Q: The target is a DNA alkylation repair protein from Anoxynatronum.

Target sequence: MGKKILRCTIVPAEISLPSDILEIADILLMDQDDLVRKGYGWMLKAASEAHQQEIHDYVMKRKTEMPRTSLRYAIEKMPKELKAAAMEK

Starting nanobody: QVQLVESGGGLVQPGGSLRLSCAASGFTSRIIMMAWFRQAPGKEREGVSWLLHLYGSTTYVDSVKDRFTISRHNANNTVYLQMNMLKPEDTAIYYCAALAIVRDGDRPHPKVYWGQGTQVTVSS

The predicted pose of the binder on its target:
């Protein structure tokens, strides 16, 4: 049934949402460097695999400030409905 | 003083393998992520692979997926890029990058560090 390989190499820090994640995102939030934006966007994406609601709430609070690049990365794996809500201005 | 030092580049035939290393030293700050980028002649620098330090997560651009593997040696902040099944289109200068949070006052702020690059040439 389904896929033969469905593995992610994420270390089992999946455990709890480290409080650092959102603090780091806030520190980086308004940075203008494209690599910083992609980096923390992807950080939020990785966290969202185990903490989808918490990351979505964070994004919704920040979406008017958050660069679109970072936002798109952060929500990439979320269901269509959550993505649509985050993408609305 | 913060340094990223790449090594392991060279000339290799199509189908061959190379292993790039990036040794990070002098960091007193928290490294969030390390990554490999590449720049082929006449093209913009593009990301190749990323390693997120907090979760150990890795990701790759589609064109190198299943051929390249990024990994980390925890003891010395060294990341590697194992490149297998190399193709002529992989020819580029490969750069290591690190995103860190720096504390040089009351407010932490991000900084991106770059290595000098190492040449990879895939040619018959």
């Amino acid at each position: 049934m389904g896929k033969k390989i469905l593995r992610c190499t994420i270390v089992p820090a999946e455990i709890s949402l480290p409080s650092d994640i959102l603090e780091i995102a806030d520190i980086l939030l308004m940075d203008q460097d494209d690599l910083v934006r992609k980096g923390y966007g992807w950080m939020l994406k990785a966290a969202s695999e185990a903490h989808q609601q918490e990351i979505h709430d964070y994004v919704m609070k920040r979406k008017t400030e958050m660069p679109r690049t970072s936002l798109r990365y952060a929500i990439e794996k979320m269901p269509k409905e959550l993505k649509a809500a985050a993408m609305e201005k | 003083q913060v340094q990223l030092v790449e090594s392991g580049g060279g000339l290799v035939q199509p189908g061959g393998s190379l292993r790039l290393s990036c040794a990070a030293s002098g960091f007193t700050s928290r490294i969030i992520m390390m990554a490999w980028f590449r720049q082929a002649p006449g093209k913009e620098r593009e990301g190749v692979s990323w390693l997120l330090h907090l979760y150990g997560s890795t990701t790759y651009v589609d064109s190198v997926k299943d051929r390249f593997t990024i990994s980390r040696h925890n003891a010395n902040n060294t990341v590697y890029l194992q490149m297998n099944m190399l193709k002529p289109e992989d020819t580029a200068i490969y750069y290591c990058a690190a995103l860190a949070i720096v504390r040089d006052g009351d407010r932490p702020h991000p900084k991106v560090y770059w290595g000098q690059g190492t040449q990879v040439t895939v040619s018959s």

A: All structures and binding effects discussed here are computed predictions, not measurements.

Q: What do L54K, I101G and P110A do to the binder?

A: Together they weaken the modelled interaction. Originally, binder Leu54 touches target Ile21, Ile101 meets target Ile27 and Leu28, and Pro110 meets target Leu28 and Asp31. The variant cannot be placed reliably; adding charge and trimming nonpolar contacts may both contribute.

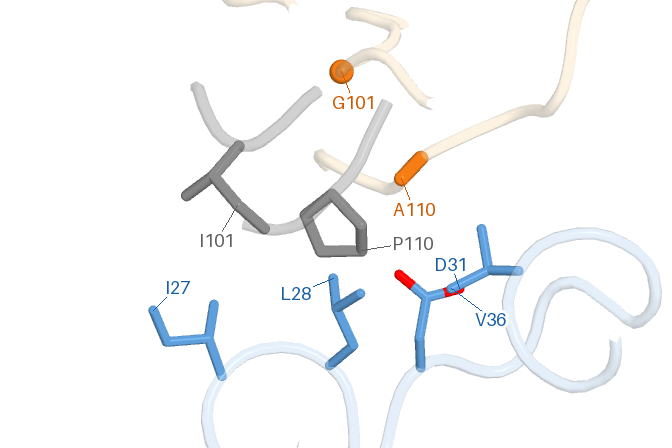
P110A and I101G, with old side chains gray, new ones orange, and target Ile27, Leu28, Asp31 and Val36 blue. Here and below, any dashes link polar atoms that lie close in one sampled model; only those that persist from model to model count as bonds in the text.

Q: And P110M alone?

A: The predicted effect is negative. Methionine's contacts are uncertain, but proline's compact, rigid ring may help hold CDR3 against target Leu28 and Asp31.

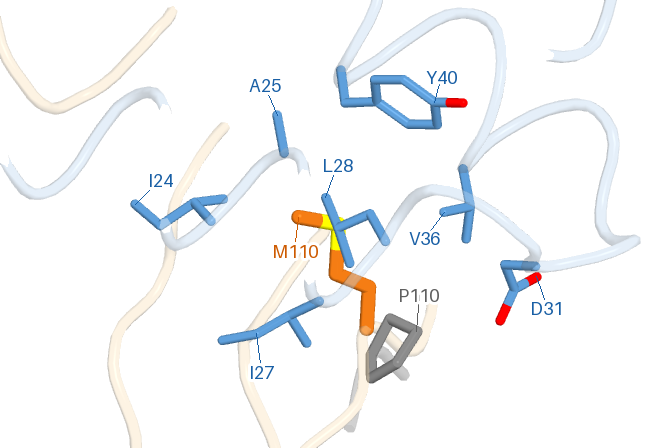
P110M laid onto the earlier pose, near target Leu28, Asp31 and Val36.

Q: How about R30Y, L54F and Y55F?

A: They are predicted to be tolerated, with no clear gain, so the starting design stays. The pose shifts, and binder position 30 trades a salt bridge with target Asp20 for contact with Leu6 and Ile24. Binder Phe54 touches target Pro18 as well as Ile21, while Phe55 keeps tyrosine's partners.

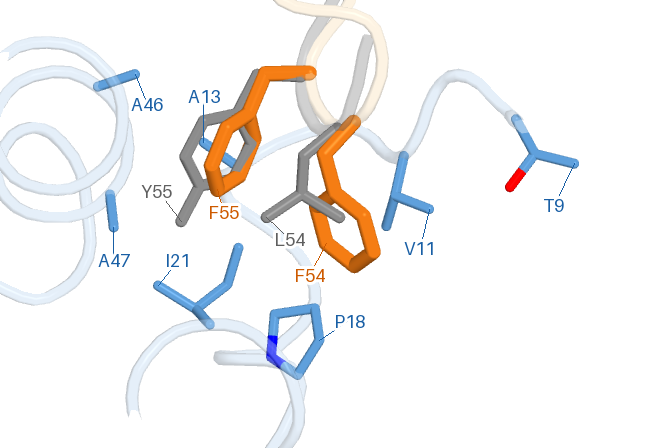
Y55F and L54F near target Pro18, Ile21 and Ala46, with the old binder laid onto the new pose.

Q: What happens with S57P?

A: The modelled interaction gets weaker. Binder Ser57, in CDR2, rests against target Trp42. Proline restricts the backbone and removes its amide hydrogen, which might distort this stretch, though no dependable pose confirms that.

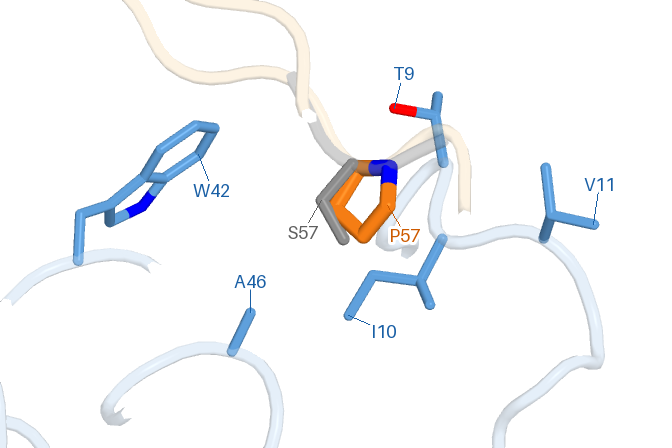
S57P on the earlier pose, beside target Trp42 and Ala46.

Q: What about M33Y, Y55R and P108G?

A: This variant is predicted to be damaging. Beforehand, binder Met33 lies against target Gly39 and Trp42, Tyr55 against target Ile21, Ala46 and Ala47, and Pro108 against target Ile27. The new arrangement is unclear, so added bulk, charge or flexibility could each be responsible.

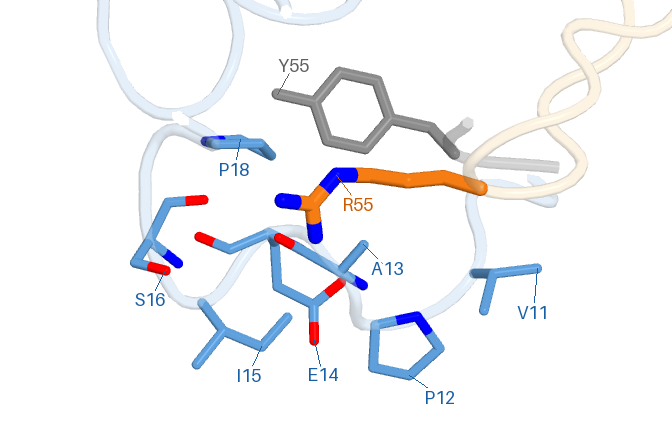
Y55R on the earlier pose, with target Val11, Glu14, Ile15 and Pro18.

Q: What does Y55L do?

A: It strengthens the modelled interaction, giving the best design so far. Binder Leu55, in CDR2, meets the same target residues as tyrosine: Ile21, Ala46 and Ala47. The contacts alone therefore don't explain the gain, though a smaller side chain without a hydroxyl may suit this nonpolar patch. Leu55 is carried forward.

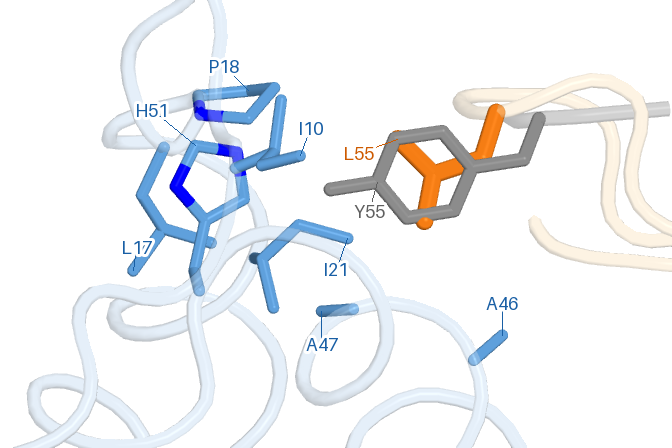
Y55L among target Leu17, Ile21, Ala46 and Ala47.

Q: On that background, how does L52F fare?

A: The predicted effect is strongly negative. Binder Leu52, in CDR2, sits against target Trp42 and Met43. Phenylalanine keeps both and adds Gly39, but the pose moves: binder Met33, Leu54 and Pro110 lose target Trp42, Ile21 and Val36, respectively. The larger ring seems to fit only at the expense of contacts elsewhere.

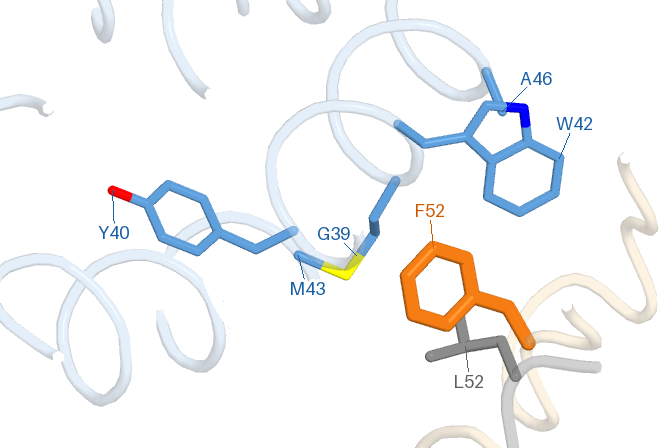
L52F beside target Gly39, Trp42 and Met43.

Q: And L52R?

A: The modelled interaction becomes much weaker, with no trustworthy placement. A long, charged arginine is probably a poor match for the hydrophobic surface that leucine covers on target Trp42 and Met43.

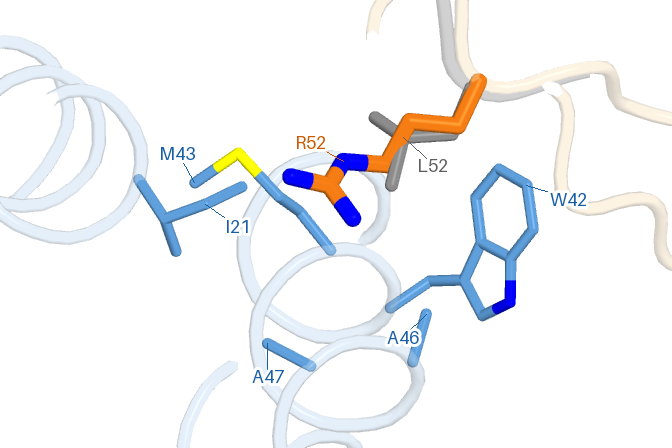
L52R on the earlier pose, near target Ile21, Trp42 and Met43.

Q: What comes of L55I, S57I and R103K?

A: They are predicted to be very damaging. In the best design so far, Leu55 occupies its nonpolar patch, Ser57 meets target Trp42, and Arg103 only grazes target Glu23. Isoleucine branches next to the backbone and might crowd CDR2, but the pose is uncertain and no swap is isolated.

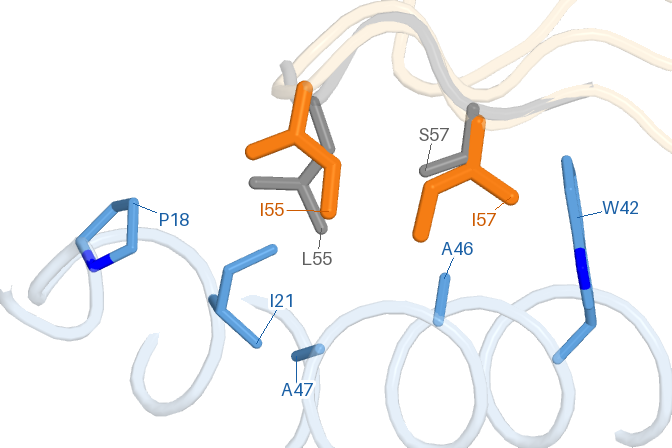
L55I and S57I on the earlier pose, with target Ile21, Trp42 and Ala46.

Q: How about L55E, S57E and T58D?

A: A large negative effect is predicted. Binder Leu55 and Ser57 face hydrophobic target residues, and Thr58 just brushes target Trp42. The new contacts are unresolved, but clustered acidic groups may be costly to bury and may repel one another.

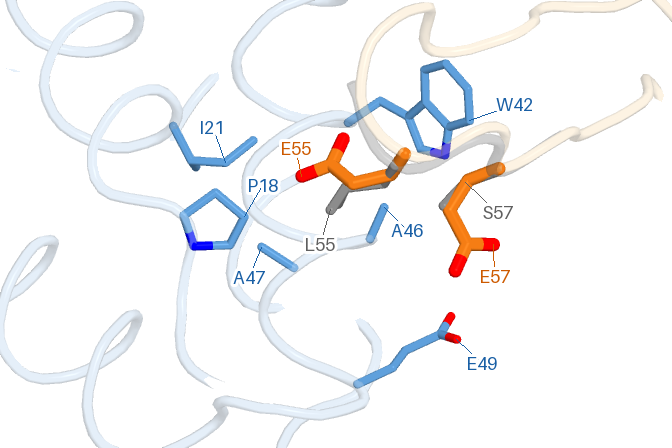
L55E and S57E on the earlier pose, with target Ile21, Trp42 and Glu49.

Q: What do M33I, L52M and I101L do?

A: They make the modelled interaction far weaker. In a shifted pose, binder positions 33 and 52 both lose target Trp42, although Met52 picks up target Ile21. Binder Leu101 keeps target Ile27 but not Leu28. All the replacements are hydrophobic, which suggests that shape matters too.

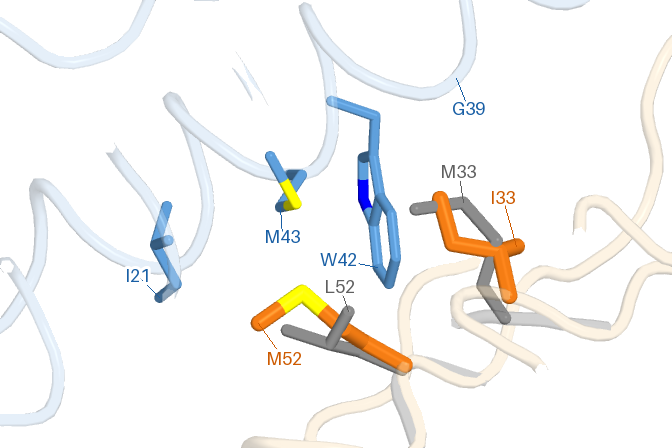
L52M and M33I near target Ile21, Gly39, Trp42 and Met43, with the old binder laid onto the new pose.

Q: And L52V by itself?

A: It is predicted to be damaging. The shorter valine retains target Met43 but no longer reaches Trp42, and binder Met33 loses that tryptophan too. Given the phenylalanine, arginine and methionine variants, this position appears to prefer leucine's particular size and shape.

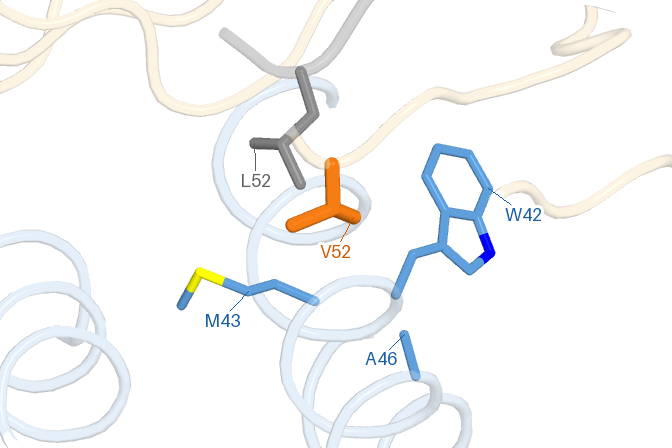
L52V beside target Trp42, Met43 and Ala46.

Q: What is the effect of M33A?

A: The modelled interaction weakens. Binder Met33 extends from CDR1 to target Gly39 and Trp42, whereas alanine makes no consistent contact. Methionine probably fills the space left open by glycine's lack of a side chain.

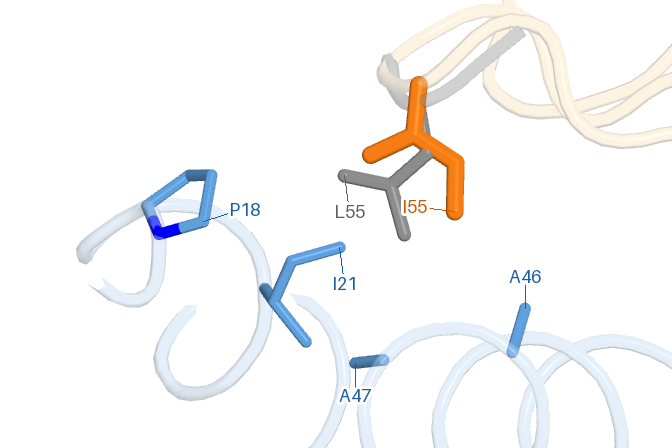
L55I on the earlier pose, near target Pro18, Ile21, Ala46 and Ala47.

Q: How do R30M, L55I and P110N fare?

A: Their predicted effect is strongly negative. They remove the charge that pairs binder Arg30 with target Asp20, reshape binder position 55, and put a polar residue where Pro110 meets target Leu28, Asp31 and Val36. No reliable pose emerges. Both Ile55 variants fare badly, but each carries other swaps.

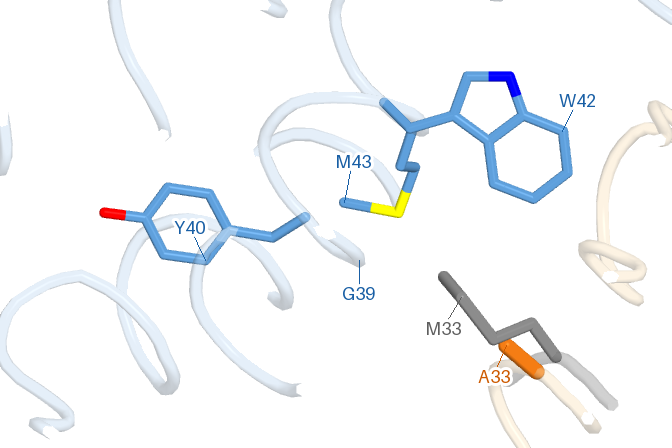
M33A beside target Gly39, Tyr40, Trp42 and Met43.

Q: What about R30H, L54V and I101Q?

A: The modelled interaction gets much weaker, and the binder's placement is doubtful. Histidine is unlikely to preserve the salt bridge to target Asp20, valine has less reach toward target Ile21, and glutamine brings a polar group toward target Ile27 and Leu28. Any of these could contribute.

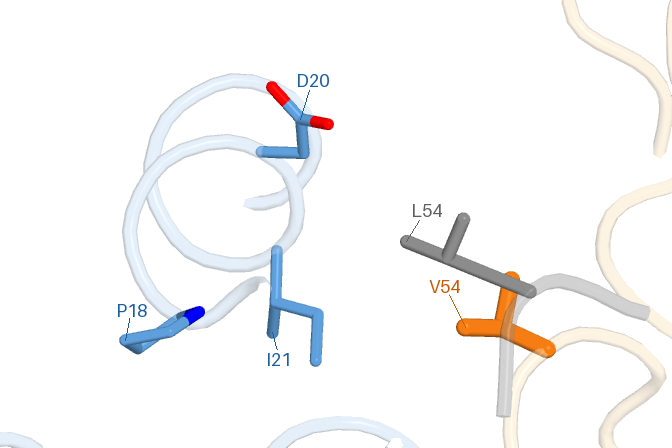
L54V near target Pro18, Asp20 and Ile21.

Q: And R30L, L54I and I101V?

A: The predicted effect is positive, and this becomes the best design so far. Binder Leu30 gives up the salt bridge, nestles against target Ile5, Cys8 and Val11, and forms a backbone-to-backbone hydrogen bond with Cys8. Binder Ile54 keeps target Ile21 and adds Ile5, Val11 and Ile15, while Leu55 gains target Leu17. Binder Val101 holds target Ile27 but loses Leu28. Broader hydrophobic contact plausibly explains the gain, though no single swap can take the credit.

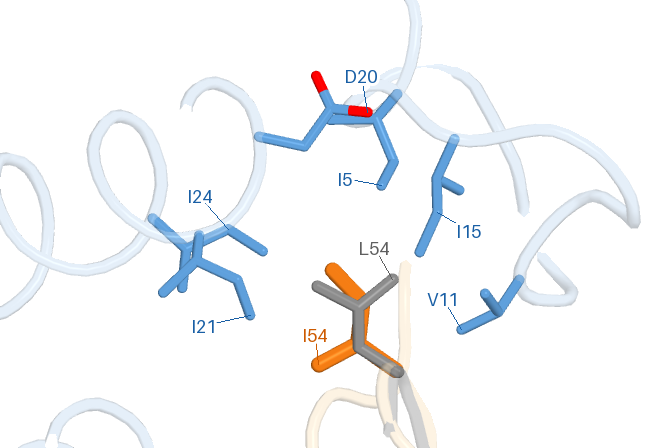
L54I among target Ile5, Val11, Ile15 and Ile21, with the old binder laid onto the new pose.

Q: Which design is best overall?

A: The one carrying R30L, L54I, Y55L and I101V. Its modelled interaction is far stronger than the starting design's, and its interface is predicted with moderate confidence.

Final sequence: QVQLVESGGGLVQPGGSLRLSCAASGFTSLIIMMAWFRQAPGKEREGVSWLLHILGSTTYVDSVKDRFTISRHNANNTVYLQMNMLKPEDTAIYYCAALAVVRDGDRPHPKVYWGQGTQVTVSS

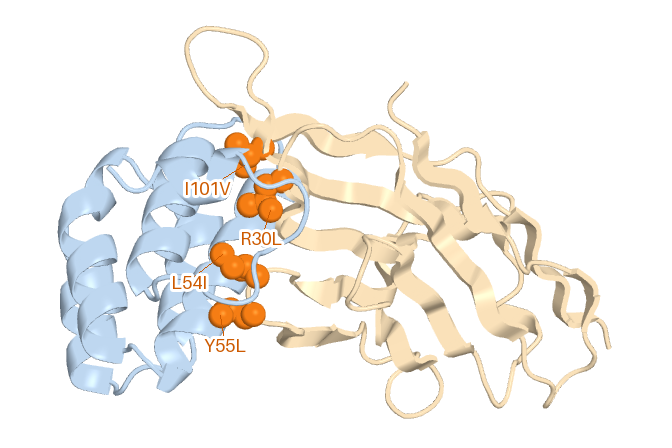
The final complex, with the target pale blue, the binder pale orange and the changed side chains as orange spheres.

Q: What does this target want from a binder?

A: The predictions favor a closely fitted hydrophobic surface. At its center, binder Met33 and Leu52 meet target Trp42, which is also contacted by binder Trp50, Ser57 and Thr59. Leucine is favored at binder position 55, against target Ile21, Ala46 and Ala47. Binder Leu30 and Ile54, favored as a set with Val101, extend the interface to the target's N-terminal segment.

In CDR3, Val101 and Pro108 cover target Ile27, and Pro110 covers target Leu28, Asp31 and Val36. Binder Phe37, Val112 and Trp114 surround target Leu35, though no variant tests them.

The predictions argue against enlarging, shortening or charging Leu52, trimming Met33, placing proline at 57 or replacing Pro110. Combined swaps also suggest keeping new charges out of CDR2.